# YD repeat-containing protein and a nanobody: notes on successive edits

The target is a YD repeat-containing protein from an unclassified Prevotella; the sequence used is MRKVVFSILLLMSLSANAQQRQISYVETSSSGSWYHVYDTNGKKITTLAQQSVGELIGWSAEIIVTKSGSWYKILDPQGKTLKTMSEQTLGTVISVSGNTFTSRSGNWISIYDKTGRKISSRPAN

The starting nanobody, numbered sequentially along the chain shown, is QVQLQESGGGLVQAGGSLRLSCAVSGIIFPIYDTYWYRQAPGKQRELVAIITGGGSTDYADSAKGRFTISRDNTKNTVYLQMDNLKPEDTAVYYCNAQDRVSLYWGQGTQVTVSS

Co-folded model of the target and the binder:
Amino acid sequence: MRKVVFSILLLMSLSANAQQRQISYVETSSSGSWYHVYDTNGKKITTLAQQSVGELIGWSAEIIVTKSGSWYKILDPQGKTLKTMSEQTLGTVISVSGNTFTSRSGNWISIYDKTGRKISSRPAN
Amino acid sequence: QVQLQESGGGLVQAGGSLRLSCAVSGIIFPIYDTYWYRQAPGKQRELVAIITGGGSTDYADSAKGRFTISRDNTKNTVYLQMDNLKPEDTAVYYCNAQDRVSLYWGQGTQVTVSS
């Protein structure tokens, strides 16, 4: 019984160390100038300046999407830029979920991974 | 004090090439995303190319296939190689560096492409 408990705790520890910190919520400061990013334990992961990253569009547990001018940024939970993509390519980002985001361009709905690769598309209803 | 200094602009004939440089000091250069913007007379400033701290690149449609952004972390310098230049590439080119909280601009370098 002691060996089984130790093995389970070790496996859970190794699994936890392999996962990135996940976003619980993003708090916009009262002035709108700052985005404070919190993990699922309520600890601050990082702070983003609106002046630098742009307007907050949305987030998931895994990524943050912002927009500055005609360019979207896809950020990791630490605020590191994973990809930028033009509004001309994407249209309007309408949803952020998991490691993907969804955009609408004309009559098309497309899903992209966090590296900007299109993984599916379909006609809008 | 943070300084971004562009160089390598000038006058070139259409079809020619130029290499722009942006030397950066006063920041921890490898963690910053670096950008080239340009502004032609009477037009809005537009993004031309980006290289992230992690090395991922992206380009405006007008630059794809002709321009290449790169960086040298040992020299704290970002480059824009511009090939097959066209008169419509004539603009002031600006270097920009950003991280999650800070944003810095260079003062610009003129590129003029004659027909």

All structures here, and all effects on binding, come from a structure prediction model; none has been measured in a laboratory.

## Y59R/D99S

The starting design is the first incumbent, and this variant edits its CDR2 at Tyr59 and its CDR3 at Asp99. It underperforms in silico. Tyr59 grazes the target's Trp71, while Arg59 finds no lasting partner. Ser99 keeps the backbone hydrogen bond to target Ser52, and binder Asp58 gains a salt bridge with target Lys83. Losing an aromatic neighbor for Trp71 may contribute, but the two edits are not separated.

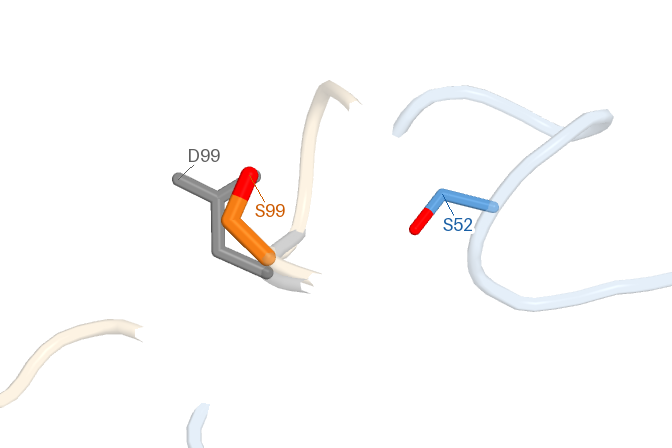
Close-up of D99S near target Ser52, with the old side chain in gray, the new one in orange and the target in blue. Dashes in these pictures mark polar contacts in a single prediction; a bond that most other predictions lack is treated as absent in the text.

## Y59H/L103P

Again starting from the original design, this variant changes Tyr59 in CDR2 and Leu103 in CDR3. Predicted affinity is far lower, and the model no longer settles on a binding pose. In the incumbent, Tyr59 lightly meets target Trp71, and Leu103 lightly meets Gln51 and Ser52. Proline is rigid and could disturb the CDR3 loop, though histidine may share the blame.

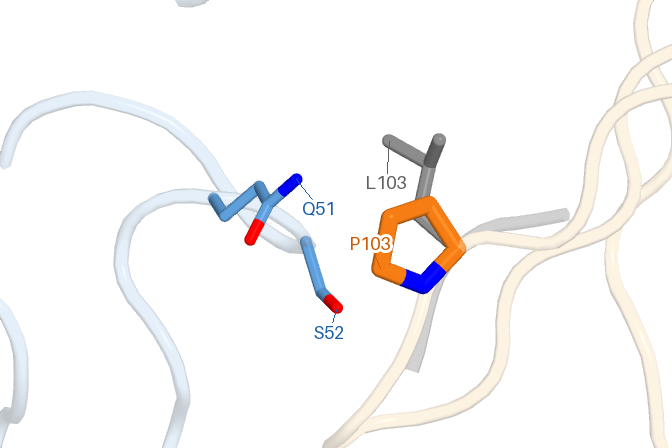
Close-up of L103P beside target Gln51 and Ser52.

## D99G/S102R

Both edits fall in CDR3, on the unchanged starting design. Predicted affinity decreases. The listed contacts offer no reason: residues 99 and 102 each hold a backbone hydrogen bond to target Ser52 before and after. Glycine's added flexibility might loosen the loop, but that is only a possibility.

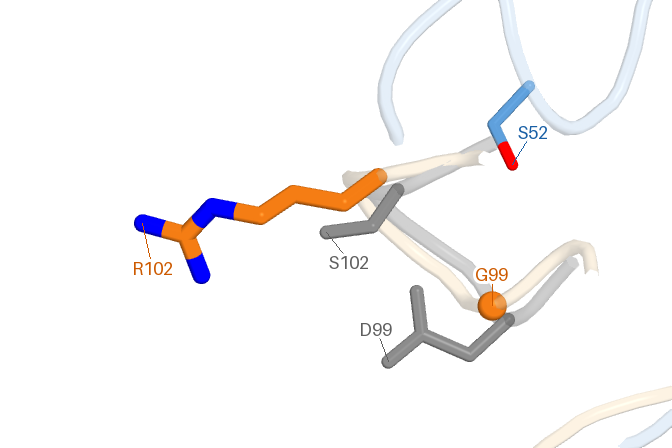
Close-up of D99G and S102R near target Ser52.

## S56P/R100K

This variant of the starting design pairs an edit in CDR2 with one in CDR3. It falls short of the incumbent in silico, with lower predicted affinity. Ser56 only brushes target Leu82 and Lys83, and Pro56 has no steady contact. Lys100 retains a hydrogen bond to Thr46, contact with Leu48 and the backbone pairing with Ala49, but loses Arg100's side-chain hydrogen bond to the backbone of Thr47. Lysine has fewer hydrogen-bonding groups than arginine, which may explain part of the drop.

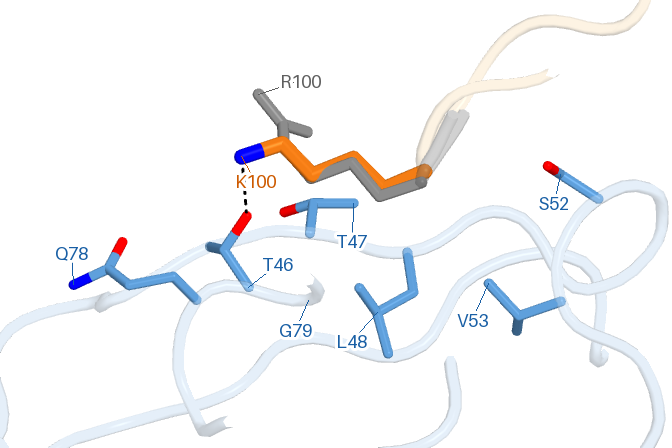
Close-up of R100K among target residues Thr46, Thr47, Leu48, Ser52, Val53, Gln78 and Gly79.

## T34M/S102R

Here S102R returns, now joined by T34M in CDR1. The variant outperforms the starting design in silico and becomes the incumbent. Its contacts do not show why. Residue 34 has no steady target contact either way, and residue 102 trades its backbone hydrogen bond to target Ser52 for a light touch on the same residue. Since S102R accompanied a lower prediction when paired with D99G, its partner matters to the result, but neither edit can be credited alone.

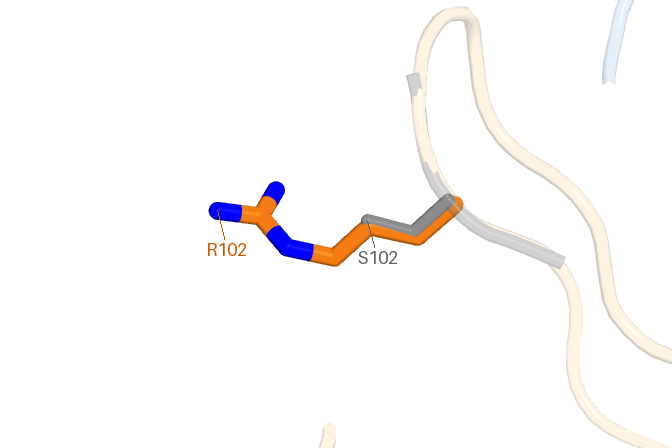
Close-up of S102R, with no target residue close enough to be drawn.

## Q98W/R100F

Two CDR3 positions of the new incumbent receive aromatic residues. Predicted affinity falls steeply, with no dependable pose. The incumbent's Gln98 hydrogen-bonds to target Lys73. Its Arg100 hydrogen-bonds to Thr46 and to the backbone of Thr47, rests against Leu48 and pairs backbone to backbone with Ala49. Phenylalanine cannot make arginine's side-chain hydrogen bonds, a likely part of the loss, although Trp98 is also untested alone.

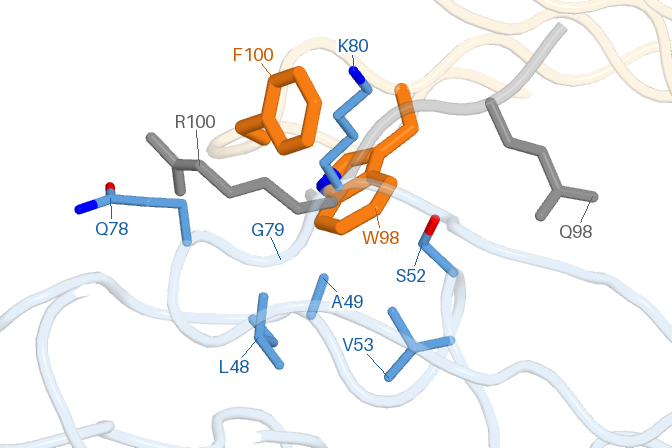
Close-up of R100F and Q98W near target Leu48, Ala49, Ser52, Val53, Gln78, Gly79 and Lys80.

## D58M/R102Q

This variant alters Asp58 in CDR2 and Arg102 in CDR3. It underperforms by a wide margin in silico, and its placement on the target is uncertain. Asp58 sits against target Trp71 and Thr84, with Lys83 close by; Arg102 has only a slight contact with Ser52. Methionine removes a negative charge from the neighborhood of a lysine, which plausibly hurts, but R102Q clouds the comparison.

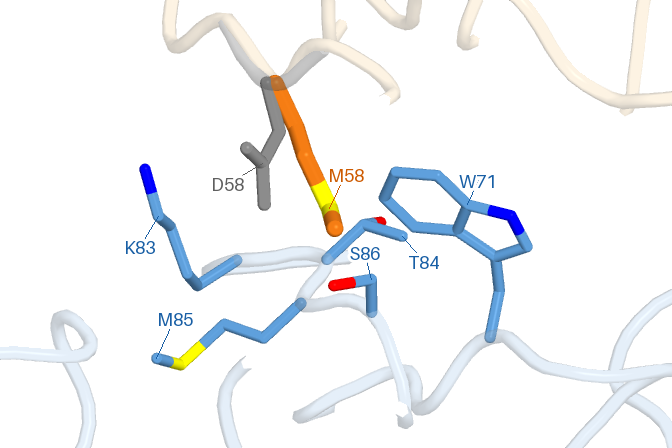
Close-up of D58M, laid onto the earlier design's pose, near target Trp71, Lys83, Thr84, Met85 and Ser86.

## Q98M/L103G

Both edits lie in CDR3. Far lower predicted affinity follows, again without a trustworthy pose. Before the change, Gln98 hydrogen-bonds to target Lys73 and Leu103 rests against Gln51. Methionine cannot replace that side-chain hydrogen bond, and glycine has no side chain to fill leucine's place. Either loss might matter; the variant does not say which dominates.

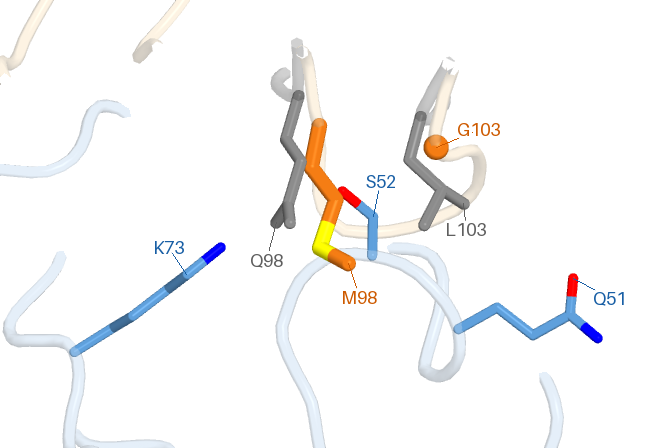
Close-up of Q98M and L103G, laid onto the earlier design's pose, near target Gln51, Ser52 and Lys73.

## I50T/Q98T

One threonine enters CDR2 and another enters CDR3. Predicted affinity rises, and this variant takes over as the incumbent. Thr50 keeps Ile50's contact with target Thr84. Thr98 gives up the hydrogen bond to Lys73 and instead sits against Ser52, while binder Val101 gains a backbone hydrogen bond to Ser52. A small, polar side chain may simply suit the space beside Ser52, but the gain belongs to the pair.

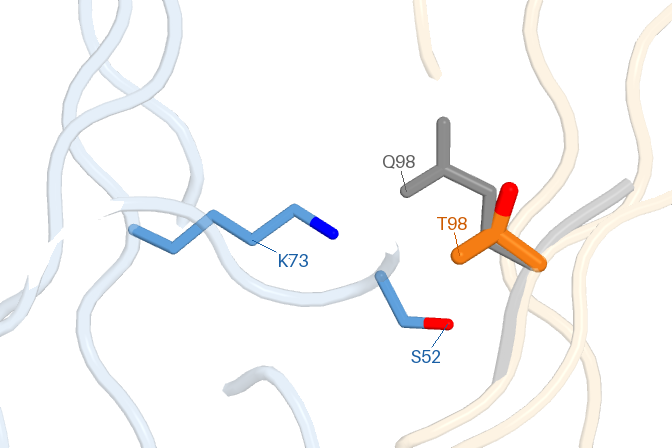
Close-up of Q98T near target Ser52 and Lys73.

## T52N/V101L

This variant changes Thr52 in CDR2 and Val101 in CDR3. Predicted affinity is essentially level with the incumbent, which stays in place. The Asn52 side chain hydrogen-bonds to the backbone of target Thr81 and Leu82, where Thr52 only touched Thr81. Asp58 gains a salt bridge with Lys83 and a hydrogen bond to the backbone of Thr84. Leu101 moves from Trp34 to Thr47 but keeps its backbone hydrogen bond to Ser52. Losing the Trp34 contact might offset the CDR2 gains.

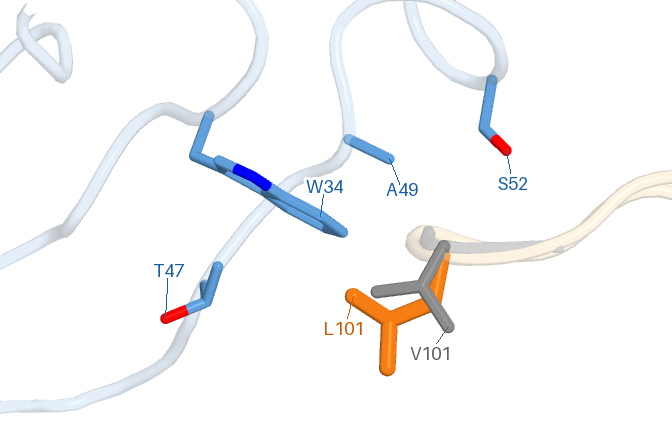
Close-up of V101L near target Trp34, Thr47, Ala49 and Ser52.

## D33S/T50L

The edits are in CDR1 and CDR2. In silico the variant underperforms badly, and the model gives no reliable pose. The incumbent's Asp33 hydrogen-bonds to target Thr81, and Thr50 touches Thr84. Serine is smaller than aspartate and uncharged, so it may not fill the same role; T50L could also contribute.

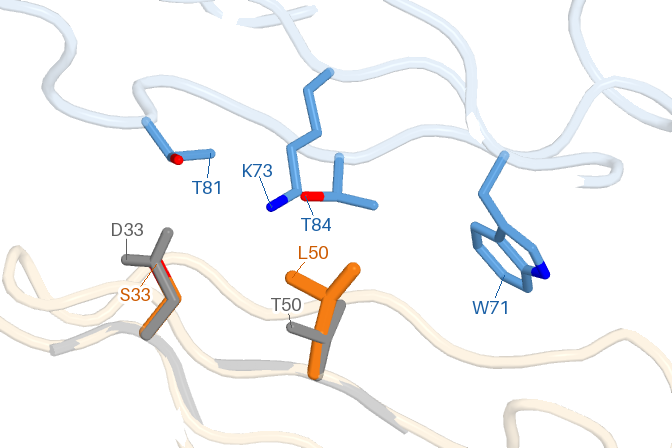
Close-up of T50L and D33S, laid onto the earlier design's pose, near target Trp71, Lys73, Thr81 and Thr84.

## Y35W/D58L

Tyr35 in CDR1 and Asp58 in CDR2 are replaced together. The result is much lower predicted affinity and an unresolved pose. Tyr35 hydrogen-bonds to target Lys73, while Asp58 contacts Trp71 and Thr84. Leucine, like methionine earlier, removes the negative charge at position 58, a plausible cost near Lys83. The effect of Y35W remains unseparated.

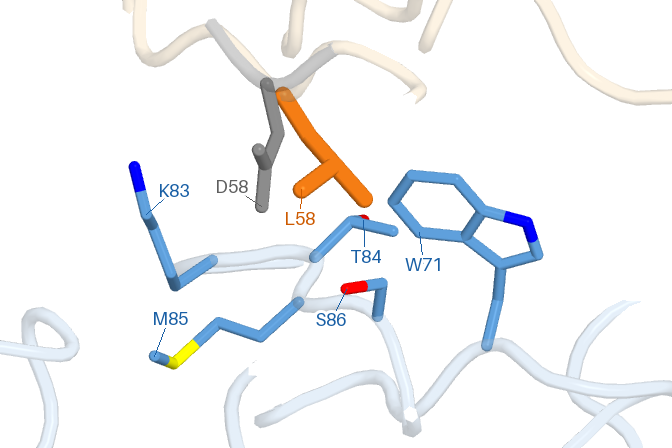
Close-up of D58L, laid onto the earlier design's pose, near target Trp71, Lys83, Thr84, Met85 and Ser86.

## R102N/L103R

Two neighboring CDR3 residues change. Predicted affinity drops heavily, this time with contacts that can be read. Arg102's backbone hydrogen bond to target Ser52 gives way to a faint touch from Asn102, and Val101 loses its own backbone bond to Ser52. The Arg103 side chain does hydrogen-bond to the backbone of Gln51 and reaches Ser52. That gain may not repay the two lost backbone bonds.

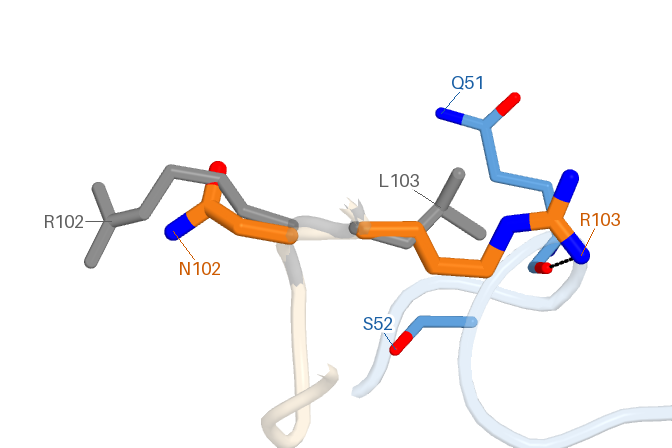
Close-up of L103R and R102N near target Gln51 and Ser52.

## S56G/R100Y

This variant pairs a CDR2 edit with another replacement of Arg100 in CDR3. It is far behind the incumbent in silico, with no clear pose. Ser56 makes only slight contact with target Leu82 and Lys83, whereas Arg100 connects to Thr46, Thr47, Leu48 and Ala49. Tyrosine lacks arginine's positive charge and its several hydrogen-bonding groups, a likely handicap here, though S56G was changed too.

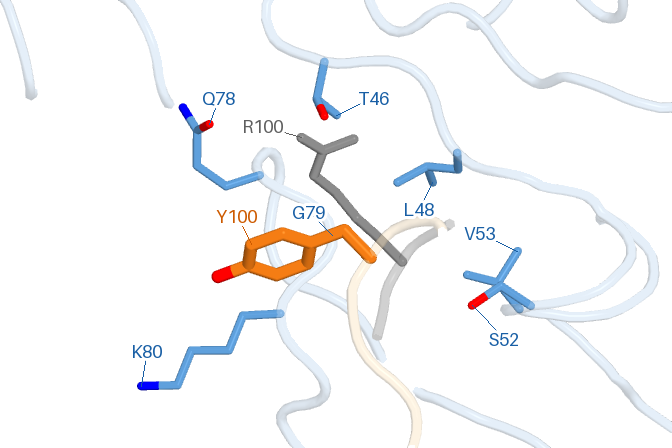
Close-up of R100Y near target Thr46, Leu48, Ser52, Val53, Gln78, Gly79 and Lys80.

## D58N/L103S

Asp58 in CDR2 becomes its uncharged near-twin, and Leu103 in CDR3 becomes serine. Predicted affinity is far lower, and the pose is again unsettled. The incumbent's Asp58 lies against target Trp71 and Thr84; Leu103 lies against Gln51. Asparagine almost matches aspartate in size, so lost charge is a reasonable suspect, but serine also shrinks the contact at 103.

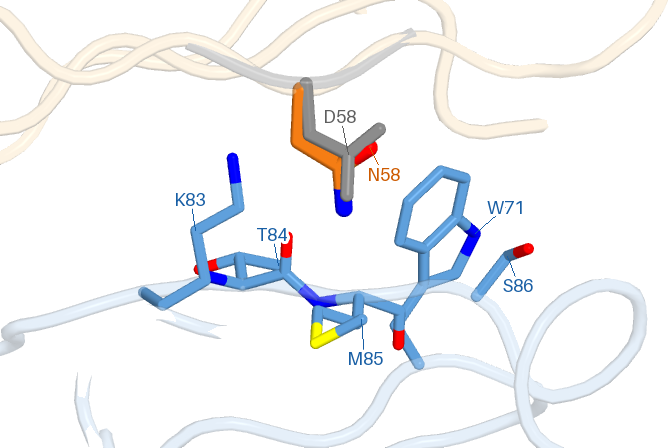
Close-up of D58N, laid onto the earlier design's pose, near target Trp71, Lys83, Thr84, Met85 and Ser86.

## T52N/G53T

T52N returns, now beside G53T, also in CDR2. This variant outperforms the incumbent in silico and replaces it. The Asn52 side chain hydrogen-bonds to the backbone of target Thr81, and Thr53 lightly meets Lys80. Asp58 gains a salt bridge with Lys83 and a hydrogen bond to the backbone of Thr84, while binder Thr57 loses a backbone bond to Lys83. The opposite charges of Asp58 and Lys83 plausibly help, but the two edits share the credit.

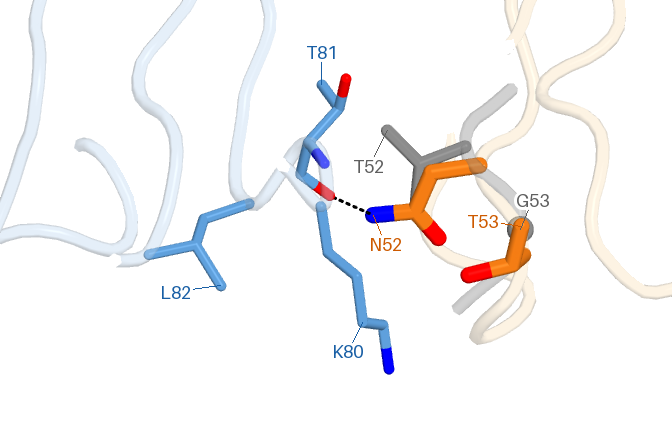
Close-up of T52N and G53T near target Lys80, Thr81 and Leu82.

## D33E/D99E

Aspartates in CDR1 and CDR3 are each lengthened to glutamate. Predicted affinity falls sharply, and the contacts do not explain it. Glu33 keeps hydrogen bonding to target Thr81 and adds a salt bridge with Lys73; Glu99 preserves the backbone bond to Ser52. The extra length may strain the fit, but the model's contacts do not show this directly.

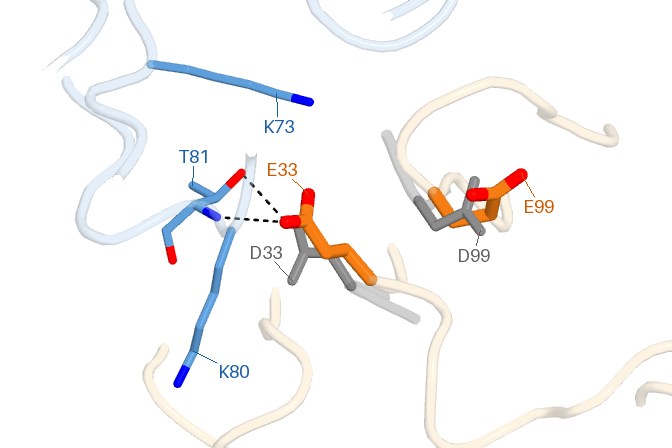
Close-up of D33E and D99E near target Lys73, Lys80 and Thr81.

## T98F/R102G

Both edits are in CDR3. The variant performs far worse in silico, so the incumbent remains. Phe98 spreads over target Ser52, Val53, Lys73 and Leu75, and Gly102 keeps the backbone bond to Ser52. Elsewhere, Tyr35 gains a hydrogen bond to Thr84, Tyr37 meets Trp71 and Leu47 meets Thr84. However, Thr50 loses Thr84, Asn52 loses its bond to the backbone of Thr81, and Asp58 loses packing against Lys83. Phenylalanine's bulk may shift the binder away from its better CDR2 contacts.

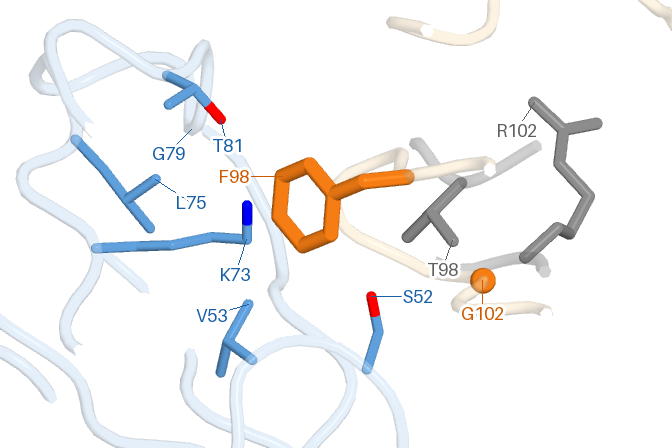
Close-up of T98F and R102G near target Ser52, Val53, Lys73, Leu75, Gly79 and Thr81.

## The overall best design

The T52N/G53T variant finishes as the best. It carries T34M, S102R, I50T, Q98T, T52N and G53T, and its predicted affinity is far higher than the starting design's. Its sequence is QVQLQESGGGLVQAGGSLRLSCAVSGIIFPIYDMYWYRQAPGKQRELVATINTGGSTDYADSAKGRFTISRDNTKNTVYLQMDNLKPEDTAVYYCNATDRVRLYWGQGTQVTVSS

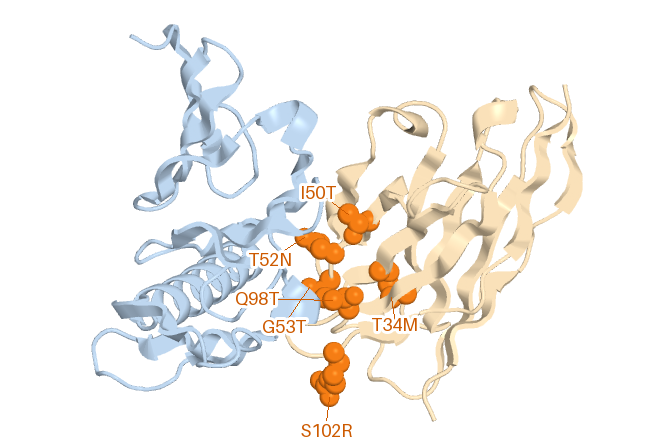
The whole final complex, with the target in pale blue, the binder in pale orange and the side chains that differ from the start as orange spheres.

## What this target wants from a binder

The predictions favor arginine at binder position 100, where its side chain meets target Thr46, Thr47 and Leu48. Lysine accompanies a plain loss; phenylalanine and tyrosine accompany large ones. In CDR2, they favor aspartate at 58, facing Lys83 and Thr84: methionine, leucine and asparagine all coincide with steep drops. Asparagine at 52 can reach the backbone of Thr81, though its benefit appears only alongside G53T.

In CDR1, Asp33 and Tyr35, near Thr81 and Lys73, are best retained. Even glutamate at 33 fares badly in its pair, so charge alone does not seem sufficient.

In CDR3, position 98 favors small, polar threonine beside Ser52, while tryptophan, methionine and phenylalanine all accompany large losses. Leucine at 103, near Gln51, is also worth keeping, since proline, glycine, arginine and serine each arrive with a large drop. Backbone bonds from 99, 101 and 102 to Ser52 recur in the best design, but keeping them does not guarantee a good prediction.

The main things to avoid are bulky residues at 98, loss of charge at 58 and replacement of Arg100. Every variant changed two residues, so these remain predicted preferences, not isolated effects.